Interviewer: The binder covers a face of beta strands, along with nearby loops, on an arrestin-like N-terminal domain-containing protein from a Marinimicrobia bacterium.

The target sequence is: MKRLIVLILLMAGTPTAQPAPLFEIDVRLRVVNSDMLYVVVQVDNRSGRKVTELAGYITESKPKERIVSEQRIVHVHPYDPVLTDGQTTIRGYTYPFEVSMDHRFRYHISRVTFRNDNRVFAWSPSDGLIRVE

The starting nanobody is: QVKLQESGGGLVQPGESLTLSCAVSVRLSPDWPMGWYRQAPGKQREMVASIIFDDFTSYLDSVKGRFTVSRDNTKNTVKLQMNSLKPEDTAIYYCNANRNSGSGDENYWGQGTQVTVSS

Modelled complex:
């Protein structure tokens, strides 16, 4: 009886494949002195879990997603206080700026770990958590 | 070597204000994130406010609208204006400066300053 009800619910109302939005990433830019570009990455932890490590890359790309540089940025080192659910972390990097530049900047989480969990994940909005170790 | 020294803590009543200040022993590039963490007895240290490039800020949700972080790079200081203080804000407040690099950690902490909001 209960197993048939559970199977019916799973078949009738199974969750979509759409990943949960565990993190929110915001990338902000500001031109300074007409020759420098400040790139700021904000990551909001919405995972419901305590994050013990969070690292990734700022990618600089030209139109049609040609990547021209990658800069490693660590938001949470293993030695840092954990990033709890609802907390935000910001990091940045300074790039040279040219007036005709039409580059895009994105941040990609390549490594995240959680307290009481020895697995290592990458994360994206479309794929969610993908175990990488 | 980078040294951070907090000041401005104390005992206050609920609803009062305090200004914390963090003196930094050397000039730091604007792209060093700096900020304030706090630790209450029996709890883990948590980020309260962070600032980069003088004006990109981030706050703990429970302090948004009450606390304001600011940075004066000409004076090598970071400040935390704490308004509408509540008993749950009672903690040791730590100044932090760190820098990401591809291979190294430069992560510095002050010794902390006590903030006590009477209940």
């Amino acid at each position: 009886m209960k197993r048939l009800i559970v199977l019916i619910l799973l078949m009738a109302g199974t969750p979509t494949a759409q990943p949960a939005p565990l993190f929110e990433i915001d990338v902000r830019l500001r031109v300074v002195n007409s020759d420098m570009l400040y790139v700021v990455v904000q990551v909001d932890n919405r995972s419901g879990r305590k994050v013990t490590e969070l690292a990734g890359y700022i990618t600089e790309s030209k139109p049609k997603e040609r990547i021209v540089s990658e800069q490693r940025i660590v938001h949470v080192h293993p030695y840092d206080p954990v990033l709890t659910d609802g907390q935000t972390t910001i990091r940045g990097y300074t790039y040279p700026f040219e007036v005709s530049m039409d580059h895009r900047f994105r941040y990609h989480i390549s490594r995240v770990t959680f307290r009481n969990d020895n697995r290592v994940f990458a994360w994206s909005p479309s794929d969610g958590l993908i175990r990488v170790e | 070597q980078v040294k951070l020294q907090e000041s401005g803590g104390g005992l206050v009543q609920p609803g009062e204000s305090l200004t914390l200040s963090c003196a930094v022993s050397v000039r730091l590039s604007p792209d060093w994130p700096m900020g304030w963490y706090r630790q209450a007895p029996g709890k883990q240290r948590e980020m309260v406010a962070s600032i980069i490039f003088d004006d990109f800020t981030s706050y703990l949700d429970s302090v948004k609208g009450r606390f304001t972080v600011s940075r004066d790079n000409t004076k090598n200081t970071v400040k935390l204006q704490m308004n509408s203080l509540k008993p749950e804000d009672t903690a040791i407040y730590y100044c932090n400066a760190n820098r990401n690099s591809g291979s190294g950690d430069e992560n510095y902490w002050g010794q902390g300053t006590q903030v006590t909001v009477s209940s």

Numbering runs sequentially along each chain, without an antibody scheme. How do the two meet?

Designer: The binder's CDR2 lies across target Arg28, Arg30, Tyr38, Val40 and Ile90 through Gly92. CDR3 reaches Val74 and His77, and the framework rests against Pro81. All structures and outcomes here are computed, and none has been confirmed by experiment.

Interviewer: Binder Asp55, in CDR2, forms a salt bridge with target Arg30. What does D55W do?

Designer: Predicted binding is weaker. Tryptophan lies against Arg30, but the bridge is gone, and binder Phe56 loses that arginine too. Bulk seems a poor substitute for charge. The starting design remains the reference, the best so far.

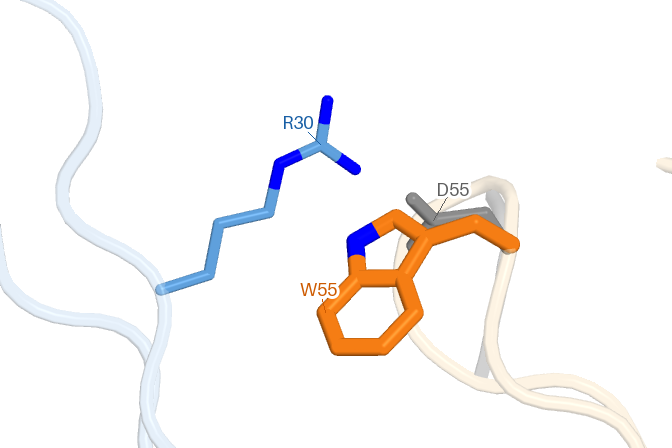
D55W beside target Arg30, with the old side chain gray, the new one orange and target residues blue. Each close-up shows one of several predicted models, with close polar atoms joined by dashes; the description keeps to bonds found in a majority of the models.

Interviewer: And D55E, at the same salt bridge?

Designer: It ranks higher and becomes the reference. Glutamate keeps the bridge, although binder Asn100 loses target Ile73. The longer side chain may meet Arg30 more comfortably.

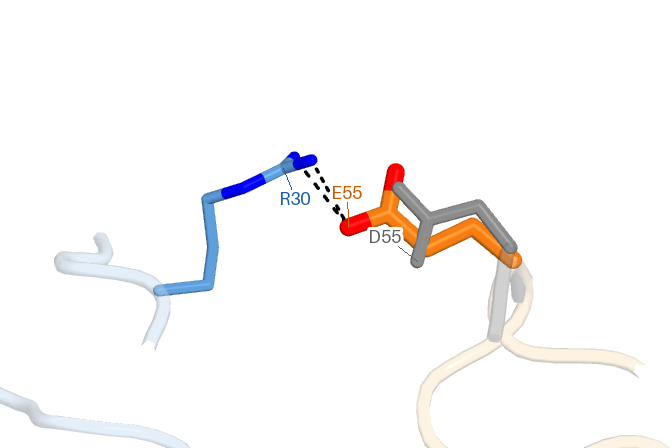
D55E with target Arg30.

Interviewer: Binder Ser58 touches target Ile90 and hydrogen-bonds to the Thr88 backbone. What about S58H?

Designer: The calculation strongly disfavors it, and we keep serine. No reliable binding arrangement emerges, so I can only infer that a ring is too large here.

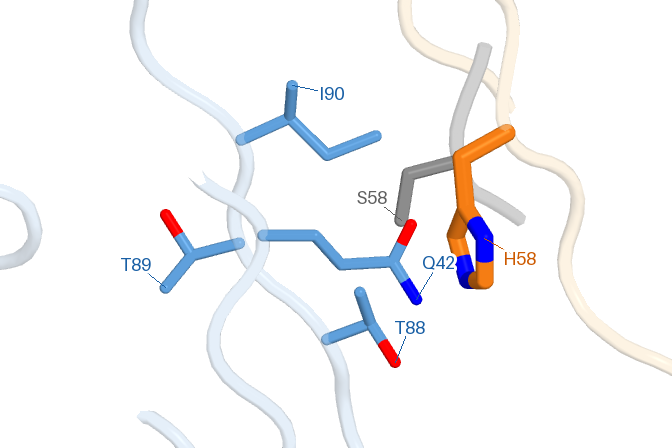
S58H with target Gln42, Thr88, Thr89 and Ile90.

Interviewer: In CDR1, binder Pro33 rests against target Arg91. How does P33L fare?

Designer: It comes out ahead in the prediction and joins the reference. Leucine reaches both Ile90 and Arg91, probably offering a better nonpolar fit. Binder Asn100 regains Ile73, while Ile52 gives up Ile90 and Arg91, and Ser58 loses its hydrogen bond.

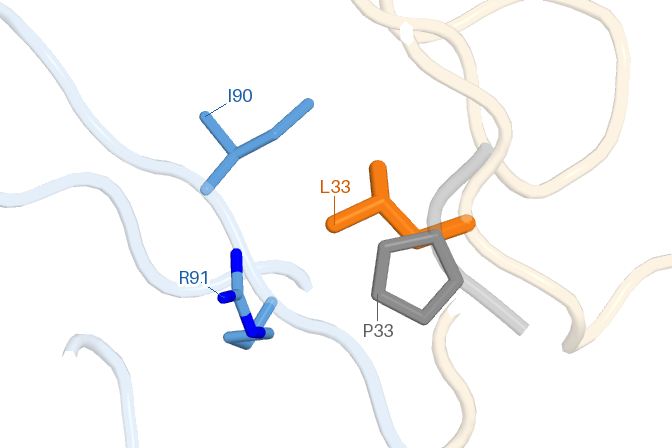
P33L with target Ile90 and Arg91.

Interviewer: Binder Gly102, in CDR3, only grazes target Tyr93. What happens with G102R?

Designer: Predicted affinity is about the same, so glycine stays. A backbone hydrogen bond to Tyr93 appears without evident benefit.

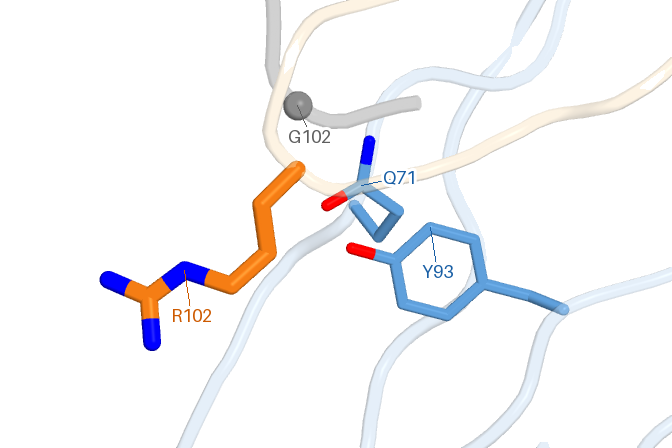
G102R with target Gln71 and Tyr93.

Interviewer: Binder Phe56 lies against target Arg28, Arg30 and Val40. What comes of F56K?

Designer: Predicted binding is far weaker, with no dependable placement of the binder, and the reference stands. Lysine removes the ring and puts positive charge near two arginines, and either could be responsible.

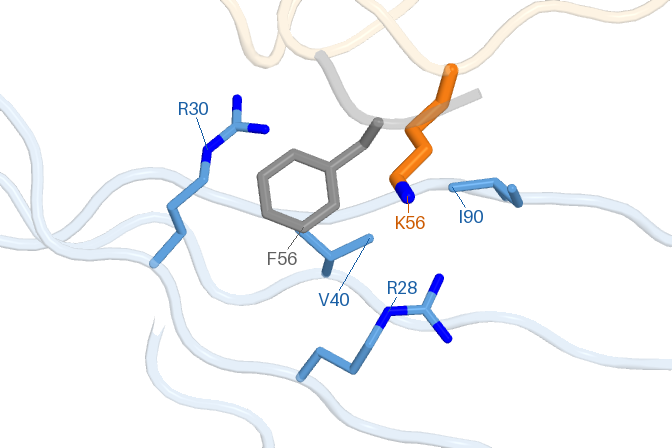
F56K with target Arg28, Arg30, Val40 and Ile90.

Interviewer: Binder Ile52 sits against target Gly92. How about I52N?

Designer: It ranks much lower and is dropped. Asparagine only brushes Tyr38 and Ile90, and the binder shifts. Its Pro30 and Asp31 gain hydrogen bonds to target Tyr38 and Thr94, but Leu33 loses Ile90, Phe53 loses Val40, and Arg45 loses Pro81. A nonpolar side chain here probably helps seat the whole interface.

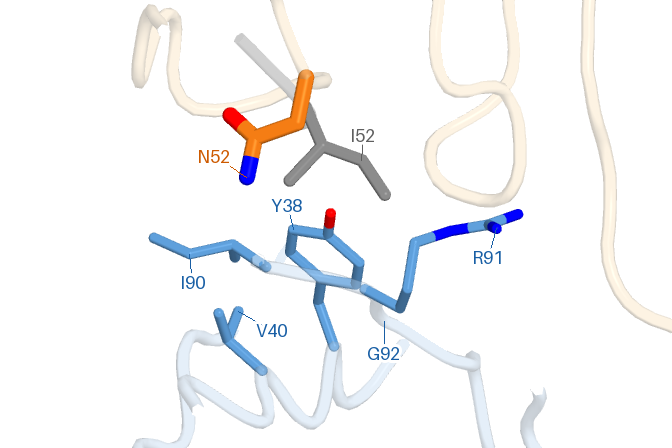
I52N with target Tyr38, Val40, Ile90, Arg91 and Gly92.

Interviewer: Back at binder Gly102 and its faint contact with target Tyr93, what does G102F give?

Designer: It ranks about level, leaving the reference unchanged. The ring hardly meets Tyr93, though binder Ile52 picks up Val40. With arginine also neutral, this position seems peripheral.

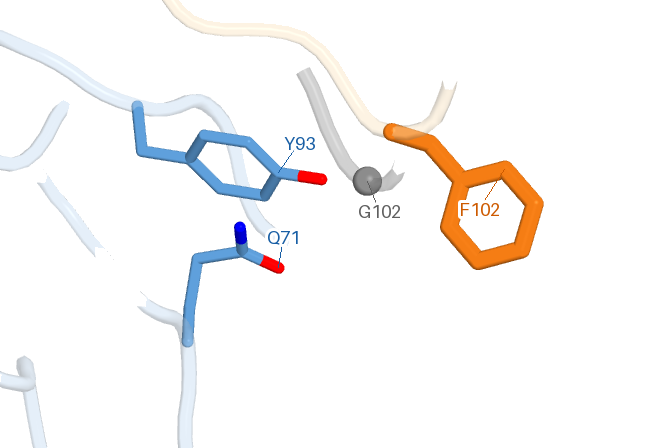
G102F with target Gln71 and Tyr93.

Interviewer: Binder Phe53 contacts target Tyr38, Val40, Gly92 and Tyr93. What is the effect of F53H?

Designer: It comes out behind in the prediction, so phenylalanine stays. Histidine loses Tyr93, keeps the others and hydrogen-bonds to Thr94, while binder Ile52 gains Val40. A smaller, more polar ring likely suits this largely nonpolar patch less well.

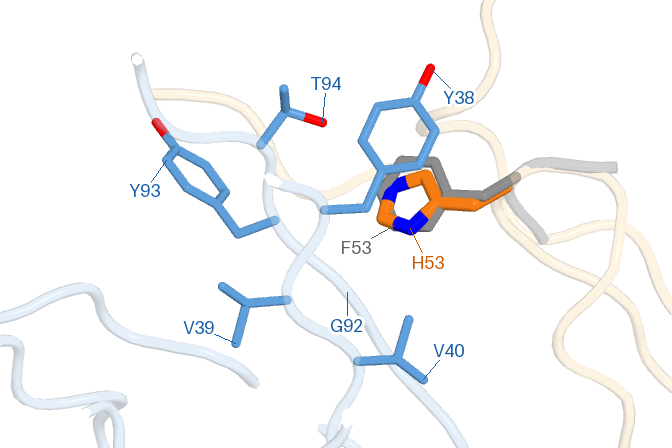
F53H with target Tyr38, Val39, Val40, Gly92, Tyr93 and Thr94.

Interviewer: Binder Ser58 now just leans on target Ile90. What about S58A?

Designer: The calculation favors it, and it enters the reference. Alanine keeps Ile90, and binder Ile52 gains Val40. The hydroxyl had already lost its bond to Thr88, so a small nonpolar group plausibly fits better.

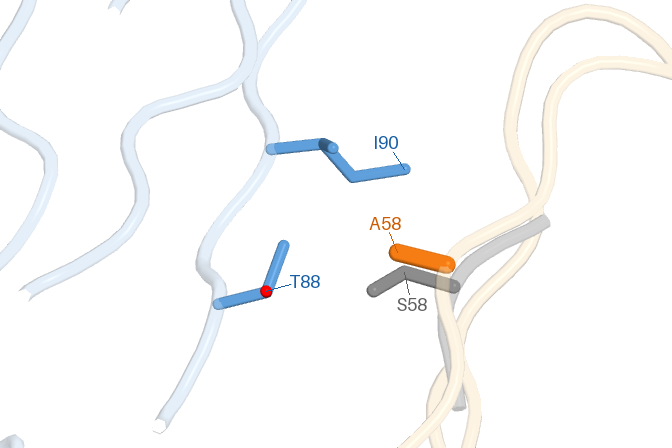
S58A with target Thr88 and Ile90.

Interviewer: Consider D31F+L33V+E55G. Binder Asp31 has no consistent partner, Leu33 touches target Ile90 and Arg91, and Glu55 pairs with Arg30.

Designer: Predicted affinity is far lower, and none is kept. Phe31 reaches target Met36, Tyr38 and Thr94, but Val33 retains only Arg91, and Gly55 has no lasting contact. Binder Gln44 and Asn98 gain contacts, while Ile52 and Phe53 both lose target Gly92, and Phe53 loses Val40. The missing salt bridge and looser CDR2 are plausible causes, but no single mutation can be blamed.

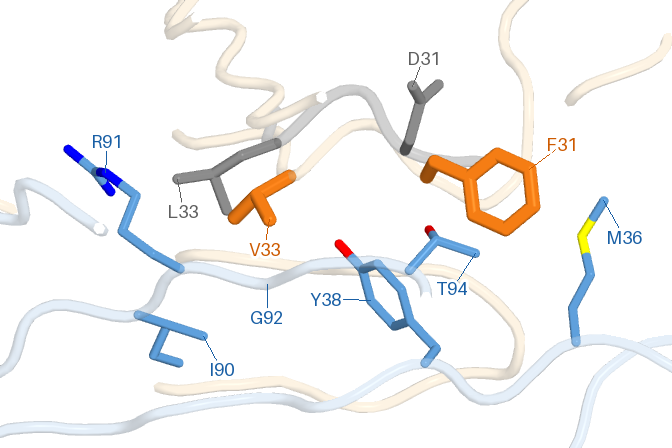
L33V and D31F with target Met36, Tyr38, Ile90, Arg91, Gly92 and Thr94.

Interviewer: What of S50R+F56Y+N98W? Binder Ser50 touches target Ile90, Phe56 covers Arg28, Arg30 and Val40, and Asn98 skims Arg91.

Designer: That design ranks far lower, and the reference holds. The prediction finds no trustworthy arrangement. All three side chains grow, so crowding is possible, but their effects cannot be separated.

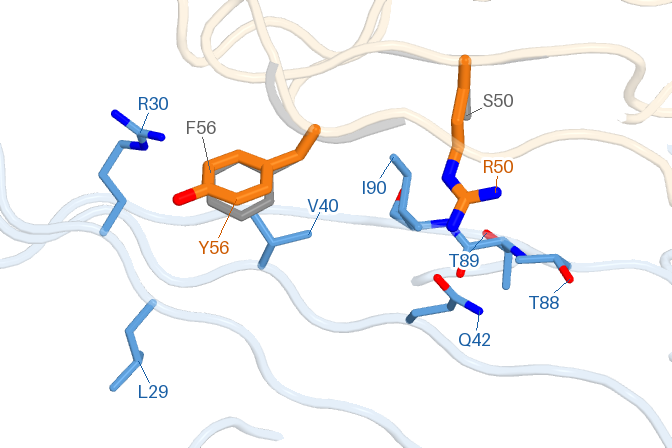
F56Y and S50R, laid onto the earlier design's pose, with target Leu29, Arg30, Val40, Gln42, Thr88, Thr89 and Ile90.

Interviewer: L33S changes the binder leucine that meets target Ile90 and Arg91. What follows?

Designer: Predicted binding is weaker, so leucine stays. Serine scarcely reaches either residue. Binder Ile52 picks up both and Ala58 meets Thr88, apparently without making up for leucine's nonpolar reach.

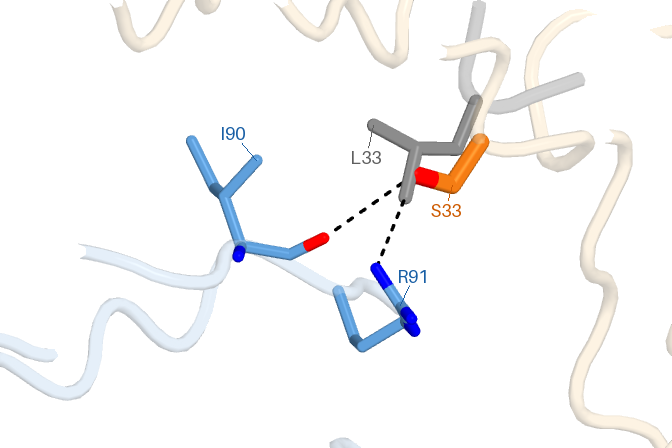
L33S with target Ile90 and Arg91.

Interviewer: And F53W, where the binder's ring meets target Tyr38, Val40, Gly92 and Tyr93?

Designer: It falls far behind in the prediction and is set aside. Tryptophan touches the same residues, and binder Ala58 gains Thr88, but Ile52 loses Val40 and Gly92. The larger ring may dislodge its neighbor. Together with histidine, this suggests both size and polarity matter.

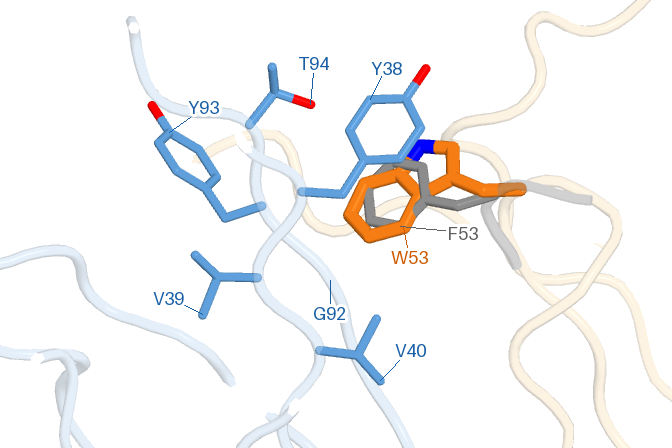
F53W with target Tyr38, Val39, Val40, Gly92, Tyr93 and Thr94.

Interviewer: In CDR3, how does N100Q+S101T+G102S fare? All three old residues lightly touch target Tyr93, with Asn100 also brushing Ile73 and Gly92, and Gly102 brushing Gln71.

Designer: Predicted affinity is higher, making this the reference. Gln100 lies against target Val74 and hydrogen-bonds to its backbone, Thr101 and Ser102 only graze Gln71 and Tyr93, and binder Leu60 regains Gln87. Glutamine's reach may help, but no design isolates it.

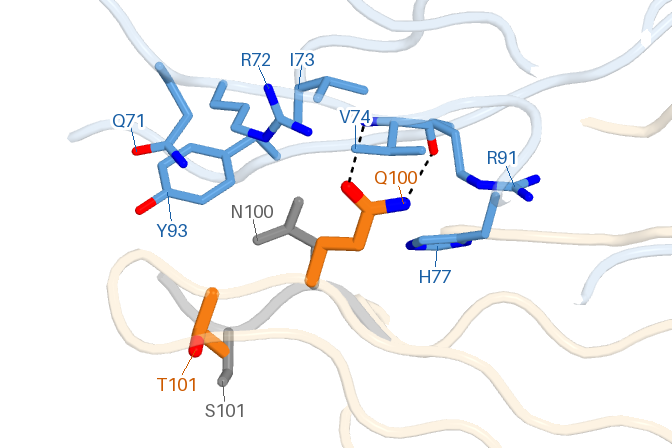
N100Q and S101T with target Gln71, Arg72, Ile73, Val74, His77, Arg91 and Tyr93.

Interviewer: Which design is best overall?

Designer: That one, carrying P33L+D55E+S58A+N100Q+S101T+G102S. It ranks far higher than the start, and its interface is predicted with confidence.

Its sequence is: QVKLQESGGGLVQPGESLTLSCAVSVRLSPDWLMGWYRQAPGKQREMVASIIFDEFTAYLDSVKGRFTVSRDNTKNTVKLQMNSLKPEDTAIYYCNANRQTSSGDENYWGQGTQVTVSS

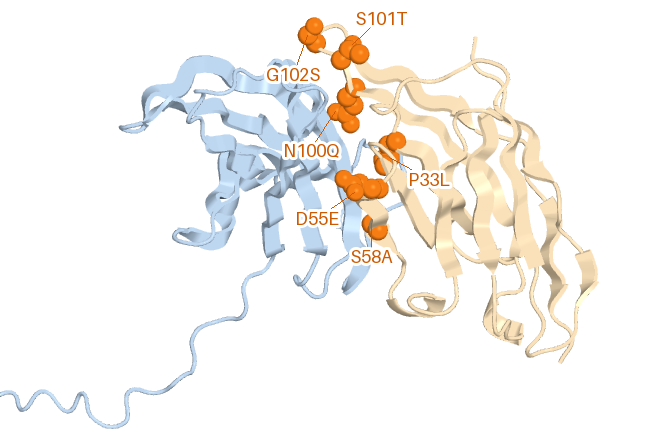
The whole final complex, with the target pale blue, the binder pale orange and side chains that differ from the start as orange spheres.

Interviewer: So what does this target want from a binder?

Designer: The predictions favor a closely fitted, nonpolar CDR2: isoleucine at 52 and phenylalanine at 53 over target Val40 and Gly92, and phenylalanine at 56 against Arg28, Arg30 and Val40. They favor an acid at 55, preferably glutamate, for Arg30, leucine at 33 for Ile90 and Arg91, and a small alanine at 58 beside Ile90.

In CDR3, Gln100 bonds to target Val74 in the favored combination, while 102 tolerates varied side chains. Binder Asp105 meets His77, and framework Tyr37, Arg45 and Trp109 surround Pro81, though these positions go untested.

The calculations advise against polar replacements at 33, 52 and 53, an oversized ring at 53, bulk at 58, positive charge at 56, and giving up the salt bridge at 55.